Mutating a minibinder against a Crinkler effector domain

The target is the Crinkler effector protein N-terminal domain-containing protein from Jimgerdemannia flammicorona.

Target sequence: MIIRLKLRHPKGLSLPTTMTAQIIWFKLTSPQEETSWIKLSLANVNDVNDLKEAIKNKKPVDLKDHDADRLILKAKKGTESDEQAQELNNSRESVLSLQERFGNDFEILVFLPAGK

Starting binder, 73 residues: SPAEAARAVDQFLRDVRSNPGADPATVVRRFSEVSATQDGLTPDQYRRMMRALRRQFARQGLGADLLNRLLRQ

Co-folded model of the target and the binder:
Amino acid sequence: MIIRLKLRHPKGLSLPTTMTAQIIWFKLTSPQEETSWIKLSLANVNDVNDLKEAIKNKKPVDLKDHDADRLILKAKKGTESDEQAQELNNSRESVLSLQERFGNDFEILVFLPAGK
Amino acid sequence: SPAEAARAVDQFLRDVRSNPGADPATVVRRFSEVSATQDGLTPDQYRRMMRALRRQFARQGLGADLLNRLLRQ
């Protein structure tokens, strides 16, 4: 059963129910294939570690043999080529920092470690 | 669907172009709604909407900090 969290606010500070978290795109890259871009909500995603978990939860069959914390992520601006993507070496880096570095529409390349 | 996403994106882009004085929070809310609800949305379509949104804010003399705050709500 999926439990939806509702935020309650003091009177006069109501948020519209249609407000949603930021969206980004990622794709999976393995030695054999590369997926198309997959949409991912950044709801409840605060840092790179959370981002890895959200990615695994979005593609659980594709990633069943890969622990989330072992995923290699590279980030780029939406306007950059894939070769310009930079590896995210700090799993504690915040999503706010990523948005400042790469823009609100940053894209993620997910590289799977060899031998899995 | 991809066709529904394309129509929603086109409508958003037309609304932004047609209403240069629109309330910033309302425009961001519509952007966020299209972005969240359209399963067929592509990164290029998302980027086109974001670019139009930034242009609208610039036209109204509004800064990137306000845009970013509204997007995070």

Nothing here is measured in a lab: every structure and every outcome is a computer prediction.

With Q38F and R72E installed, the first design is predicted to be a weaker binder than the starting sequence, which remains the parent. The mutations put an aromatic ring in a binder loop and reverse a charge in helix 4. Neither sequence settles into a reliable position on the target, so contacts can't tell us which mutation matters.

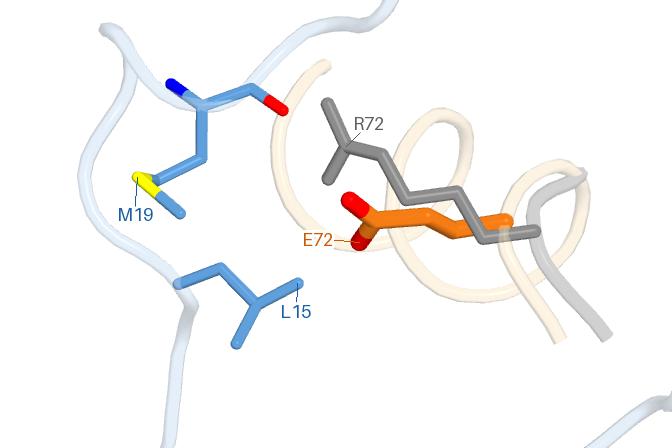
R72E near target L15 and M19, with the old binder laid onto the new pose; the old side chain is gray, the new one orange and target residues blue. Each close-up shows one of several predicted models, with close polar atoms joined by dashes; the text counts only contacts that most of the models share.

I'd call L41F a loser for predicted binding. It replaces a branched leucine in the binder's loop with a larger, flat phenylalanine. The binder's placement is uncertain with either residue, and the parent stays.

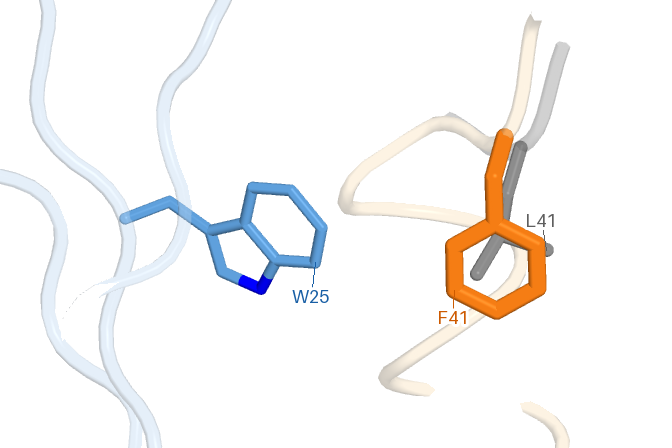
L41F near target W25, with the old binder laid onto the new pose.

With L70F applied, binding is predicted to stay about the same. This swap in binder helix 4 adds hydrophobic bulk, but there is still no trustworthy pose to interpret. It isn't kept.

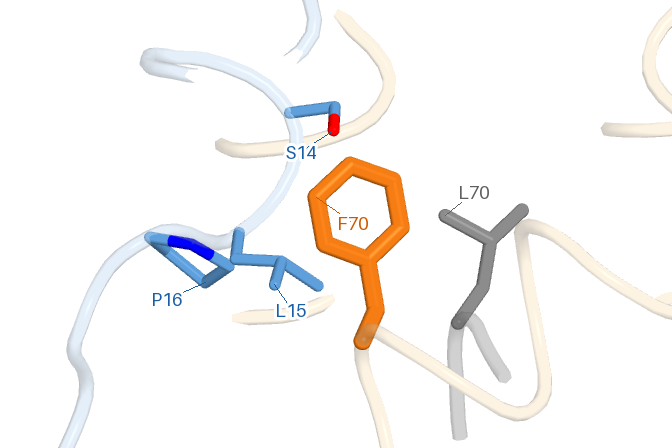
L70F with target S14, L15 and P16.

The short version for L41M with M50L: no real change expected. The binder's loop gains a flexible methionine while helix 3 trades one for leucine, leaving both sites hydrophobic. The docking remains unresolved, and neither mutation carries forward.

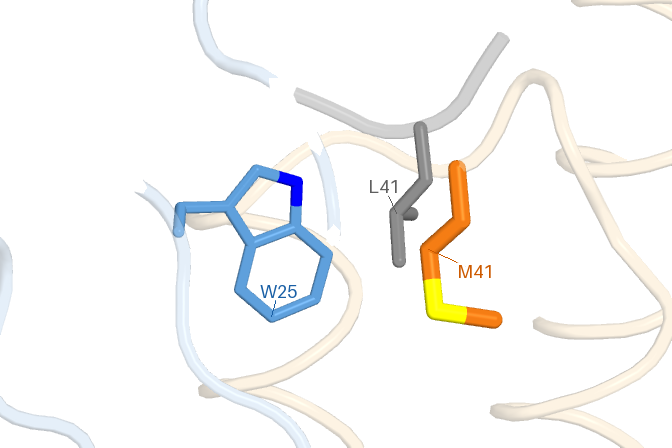
L41M with target W25.

The E33D and A64F design performs worse than the parent in the prediction. It shortens an acidic side chain in binder helix 2 and adds a large ring to helix 4. Without a dependable pose, I can't pin the loss on either.

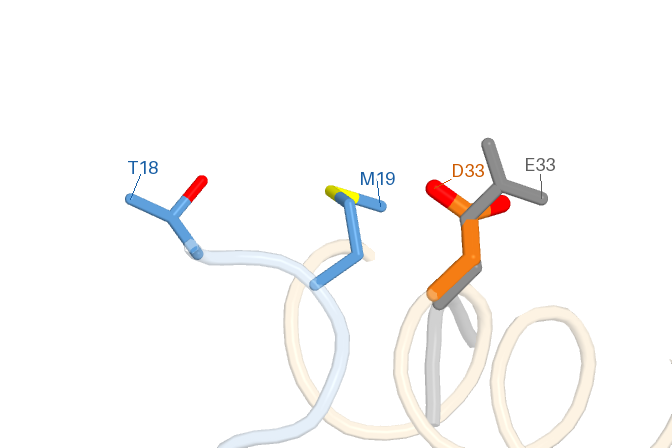
E33D with target T18 and M19.

Predicted affinity following R47I turns out lower. Binder helix 3 gives up a long, positively charged side chain for a short hydrophobic one. Where the binder sits is still unclear, so the starting sequence stays on as parent.

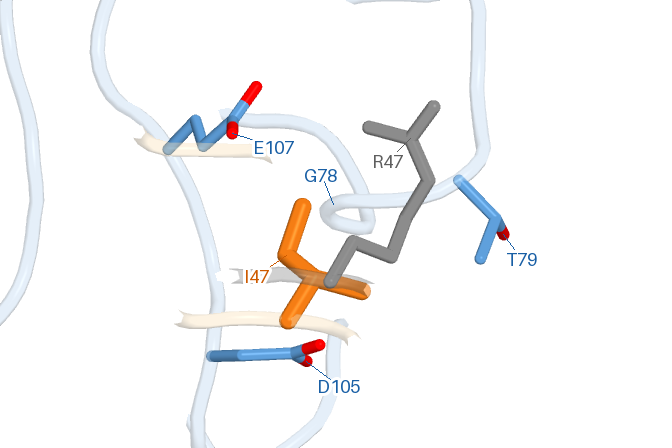
R47I with target G78, T79, D105 and E107.

With A64E installed, the binder is predicted to be far superior, and this design becomes the parent. It has a well-defined pose, yet the new glutamate in helix 4 makes no consistent contact with the target. The contacts don't explain the gain, though an indirect effect on the binder's shape or charge is possible.

That pose gives us an interface to read. In binder helix 3, R47 and R54 form salt bridges with target E107 and D105 respectively, while Y46 lies against target I23, W25 and D105. Binder S35 makes a backbone hydrogen bond to target K39, and binder R72 reaches target L96 and N104.

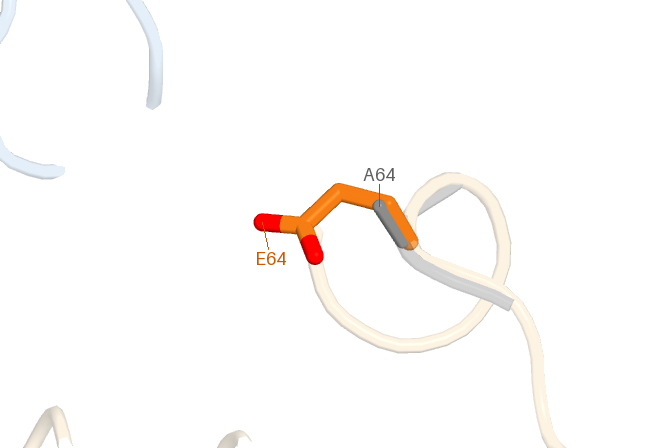
A64E, with the old binder laid onto the new pose and no target residue close enough to draw.

I'd call R47Y a step down in predicted binding. The binder's tyrosine still hydrogen bonds to target E107, but it has no positive charge to preserve the salt bridge. Binder Y46 gains a hydrogen bond to target D105, while binder M50 and R54 lose their hold on D105 and binder L71 leaves target N104. Neutral hydrogen bonds seem a poor trade for charge pairs on this acidic patch, and R47 stays.

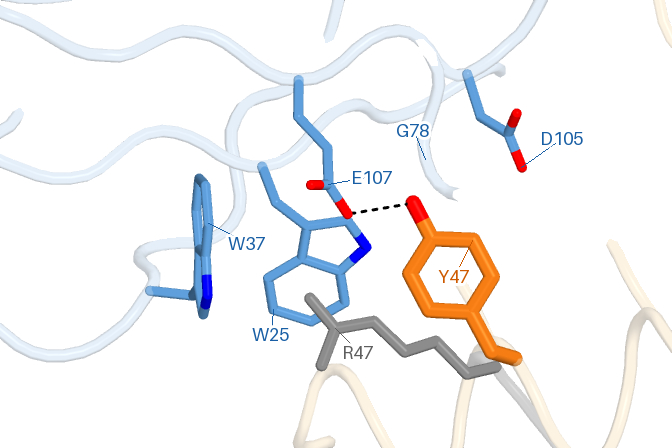
R47Y with target W25, W37, G78, D105 and E107.

With S35I applied, modelled binding is much reduced. The isoleucine in binder helix 2 keeps the backbone hydrogen bond to target K39 and adds hydrophobic contact with target I23. But the pose shifts: binder R47 picks up a salt bridge to target D105, binder M50 and R54 lose that residue, and binder L71 loses target N104. The extra bulk may push the binder out of register, so the serine is retained.

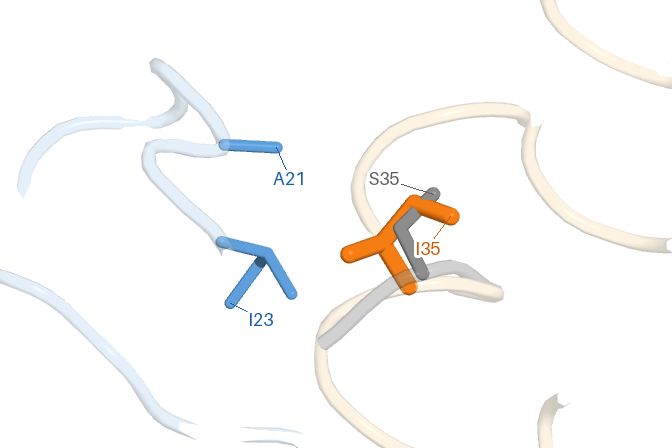
S35I near target A21 and I23, with the old binder laid onto the new pose.

The short version for Y46E with R47Q: much worse predicted binding. In the parent, these helix 3 neighbors supply the ring against target I23, W25 and D105 and the salt bridge to target E107. The design removes both, adds an acid near an already acidic surface, and no longer docks convincingly. Either mutation could be responsible, and both are dropped.

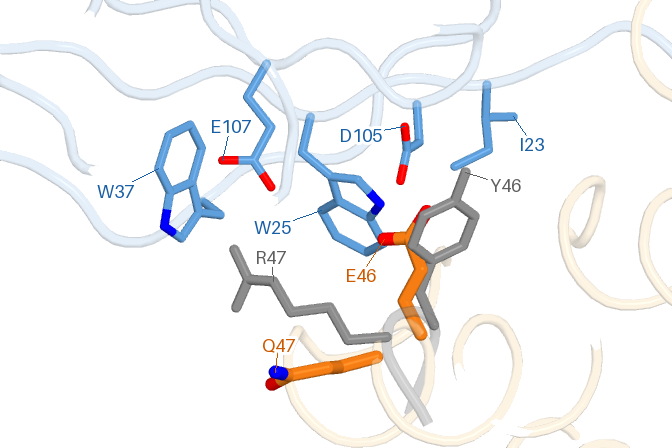
Y46E and R47Q with target I23, W25, W37, D105 and E107, the variant laid onto the earlier design's pose.

The R54I design performs far worse than the parent in the model. Isoleucine cannot replace the salt bridge from binder helix 3 to target D105. It ends up against target P16, with the binder in a different pose, which suggests the charge pair helps fix the binder's orientation. R54 is kept.

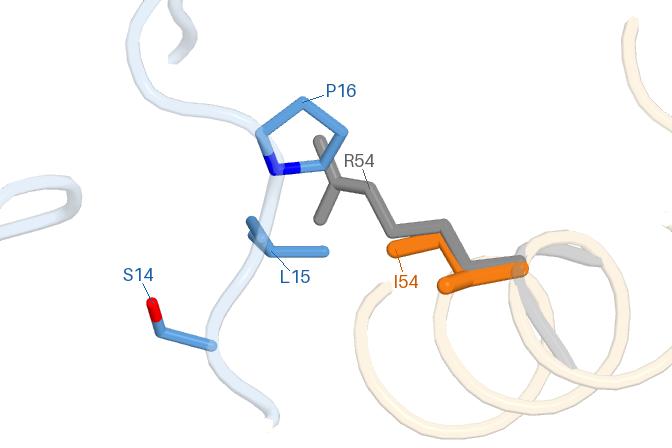
R54I near target S14, L15 and P16, with the old binder laid onto the new pose.

Computed affinity following M50H turns out much lower. The parent's methionine sits between the two helix 3 arginines and rests against target D105. With histidine there, no reliable pose emerges. A stiffer, more polar ring may not fit where the flexible methionine does, and the parent is unchanged.

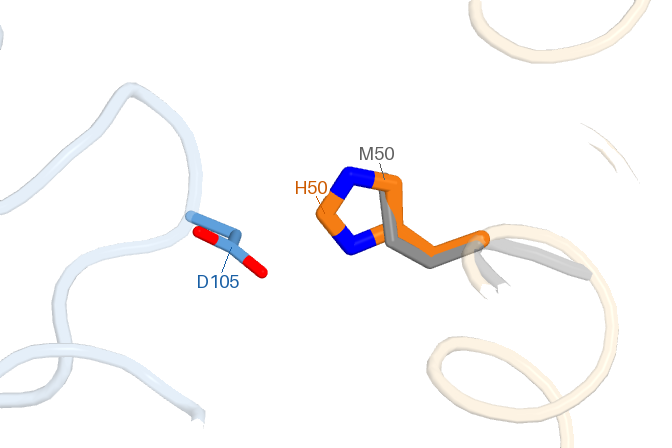
M50H with target D105, the variant laid onto the earlier design's pose.

With S32D installed, the binder is expected to be far inferior. The serine in binder helix 2 lies against target T20, whereas the aspartate finds no lasting partner and the binder takes a different pose. A charged group may be hard to accommodate in this close contact. The serine stays.

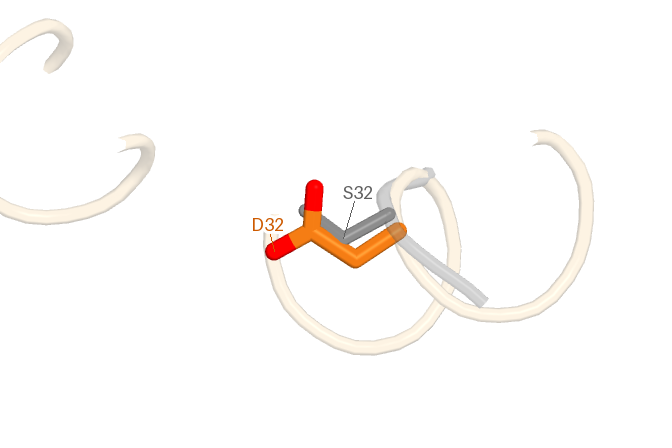
S32D, with the old binder laid onto the new pose and no target residue close enough to draw.

I'd call P43A with R72L a winner for predicted binding, and the pair forms the new parent. At the start of binder helix 3, alanine touches target W25 and W37 just as proline does. In helix 4, leucine gives up the arginine's contact with target L96 and its hydrogen bond to target N104, and only grazes target Q99 and N104. Binder S35 also comes to rest against target I23. This design alone can't apportion the credit.

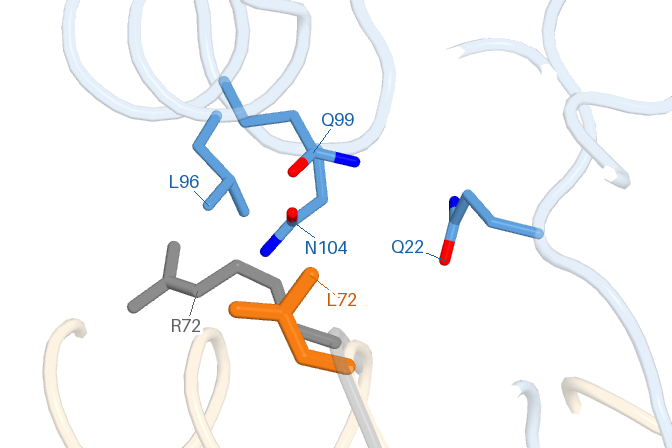
R72L with target Q22, L96, Q99 and N104.

With S35E applied, computed binding is sharply reduced. The binder's serine has both the contact with target I23 and the backbone hydrogen bond to target K39, while the glutamate version has no clear pose. Since a hydrophobic and an acidic replacement both fare badly, the simplest inference is that this position needs to stay small. S35 remains.

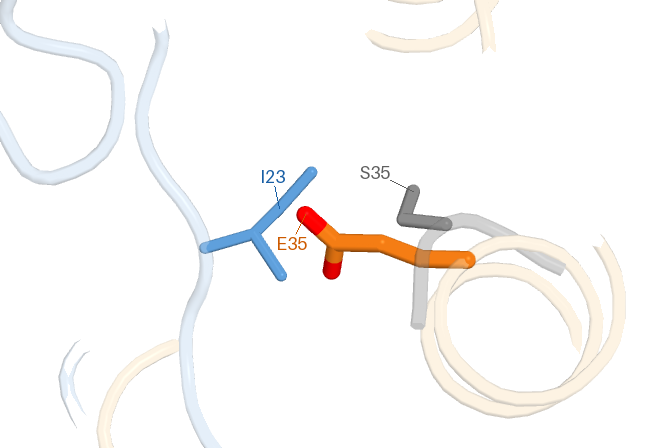
S35E with target I23, the variant laid onto the earlier design's pose.

The short version for E33D with R47G: binding is predicted to be far weaker. Binder E33 only brushes target T20, and the aspartate has no regular contact. Glycine at 47 removes the salt bridge to target E107 and may loosen helix 3. Binder Y46 gains a hydrogen bond to the backbone of target I23, but binder A36 loses its backbone bond to target K39 and binder L41 leaves target W25. I suspect the missing arginine, given the other results at 47, though this pair doesn't isolate it. Neither mutation is kept.

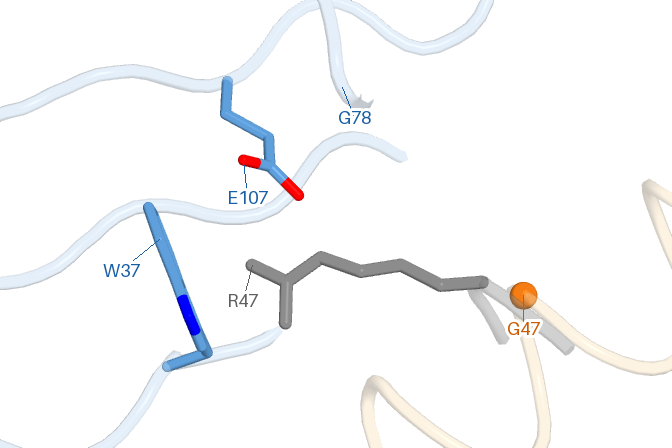
R47G with target W37, G78 and E107.

The L72R design performs far better than the parent in the prediction, and takes its place. The restored arginine in binder helix 4 lies along target L96 and Q99 and hydrogen bonds to target N104, although binder N68 loses its own bond to N104. Arginine probably suits this spot because its long stem can pack while its tip donates hydrogen bonds, which leucine cannot do.

This design also separates the earlier pair. It differs from the A64E design only by P43A and comes out ahead of it, so the alanine earns the credit, apparently in spite of R72L. Proline and alanine touch the same target tryptophans, so the contacts leave the reason open.

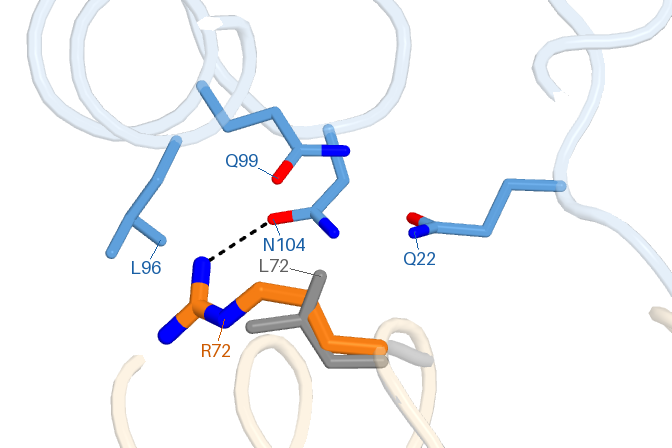
L72R near target Q22, L96, Q99 and N104, with the old binder laid onto the new pose.

Predicted affinity following L41F, made this time on a well-docked parent, turns out lower. Both side chains pack against target W25 from the binder's loop, and binder L71 even gains a backbone hydrogen bond to target Q22. The contacts don't account for the drop, but its direction matches the earlier L41F result. Leucine stays.

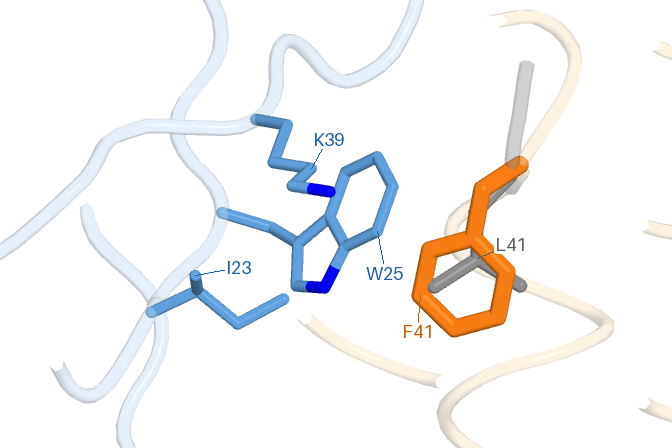
L41F with target I23, W25 and K39.

With V16Y installed, the binder is predicted to be roughly equivalent. Neither valine nor tyrosine at this helix 1 position keeps up any contact with the target, which fits the lack of effect. The mutation is not carried forward.

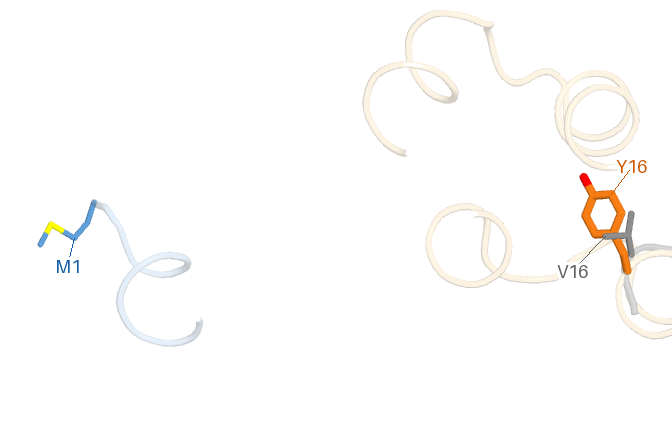
V16Y with target M1.

The best design overall is the starting binder with P43A and A64E. It is predicted to bind far better than the start, with a confidently modelled interface.

Best sequence: SPAEAARAVDQFLRDVRSNPGADPATVVRRFSEVSATQDGLTADQYRRMMRALRRQFARQGLGEDLLNRLLRQ

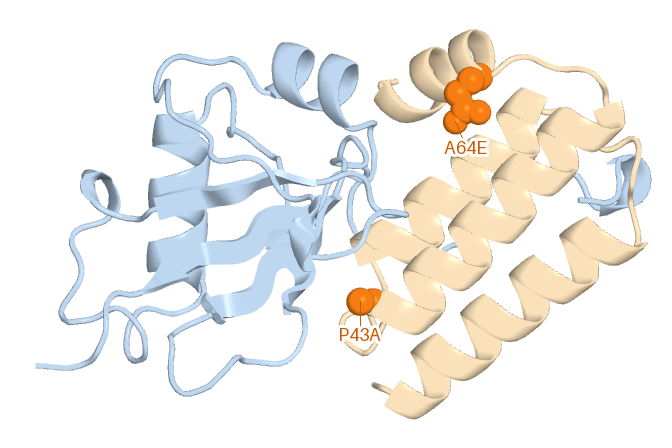
The whole final complex, with the target pale blue, the binder pale orange and side chains that differ from the start as orange spheres.

For this target, the predictions favor positive charge facing its acidic D105 and E107. Binder R47 and R54 provide it, with a flexible M50 between them. Every design that replaces one of these three in a docked parent fares worse.

They also favor hydrophobic cover for target I23, W25 and W37, supplied by binder L41, A43 and Y46. Bigger is not better here: leucine beats phenylalanine at 41, and alanine beats proline at 43. Binder S35, A36 and Q38 make backbone hydrogen bonds to target K39, and nearby the predictions favor small, uncharged serines at 32 and 35. Avoid aspartate at 32, and isoleucine or glutamate at 35.

In binder helix 4, the predictions favor keeping L71 against target N104 and a long, hydrogen-bonding arginine at 72, rather than leucine, to engage target L96, Q99 and N104. They strongly favor glutamate over alanine at binder position 64 too, even though it has no steady contact with the target.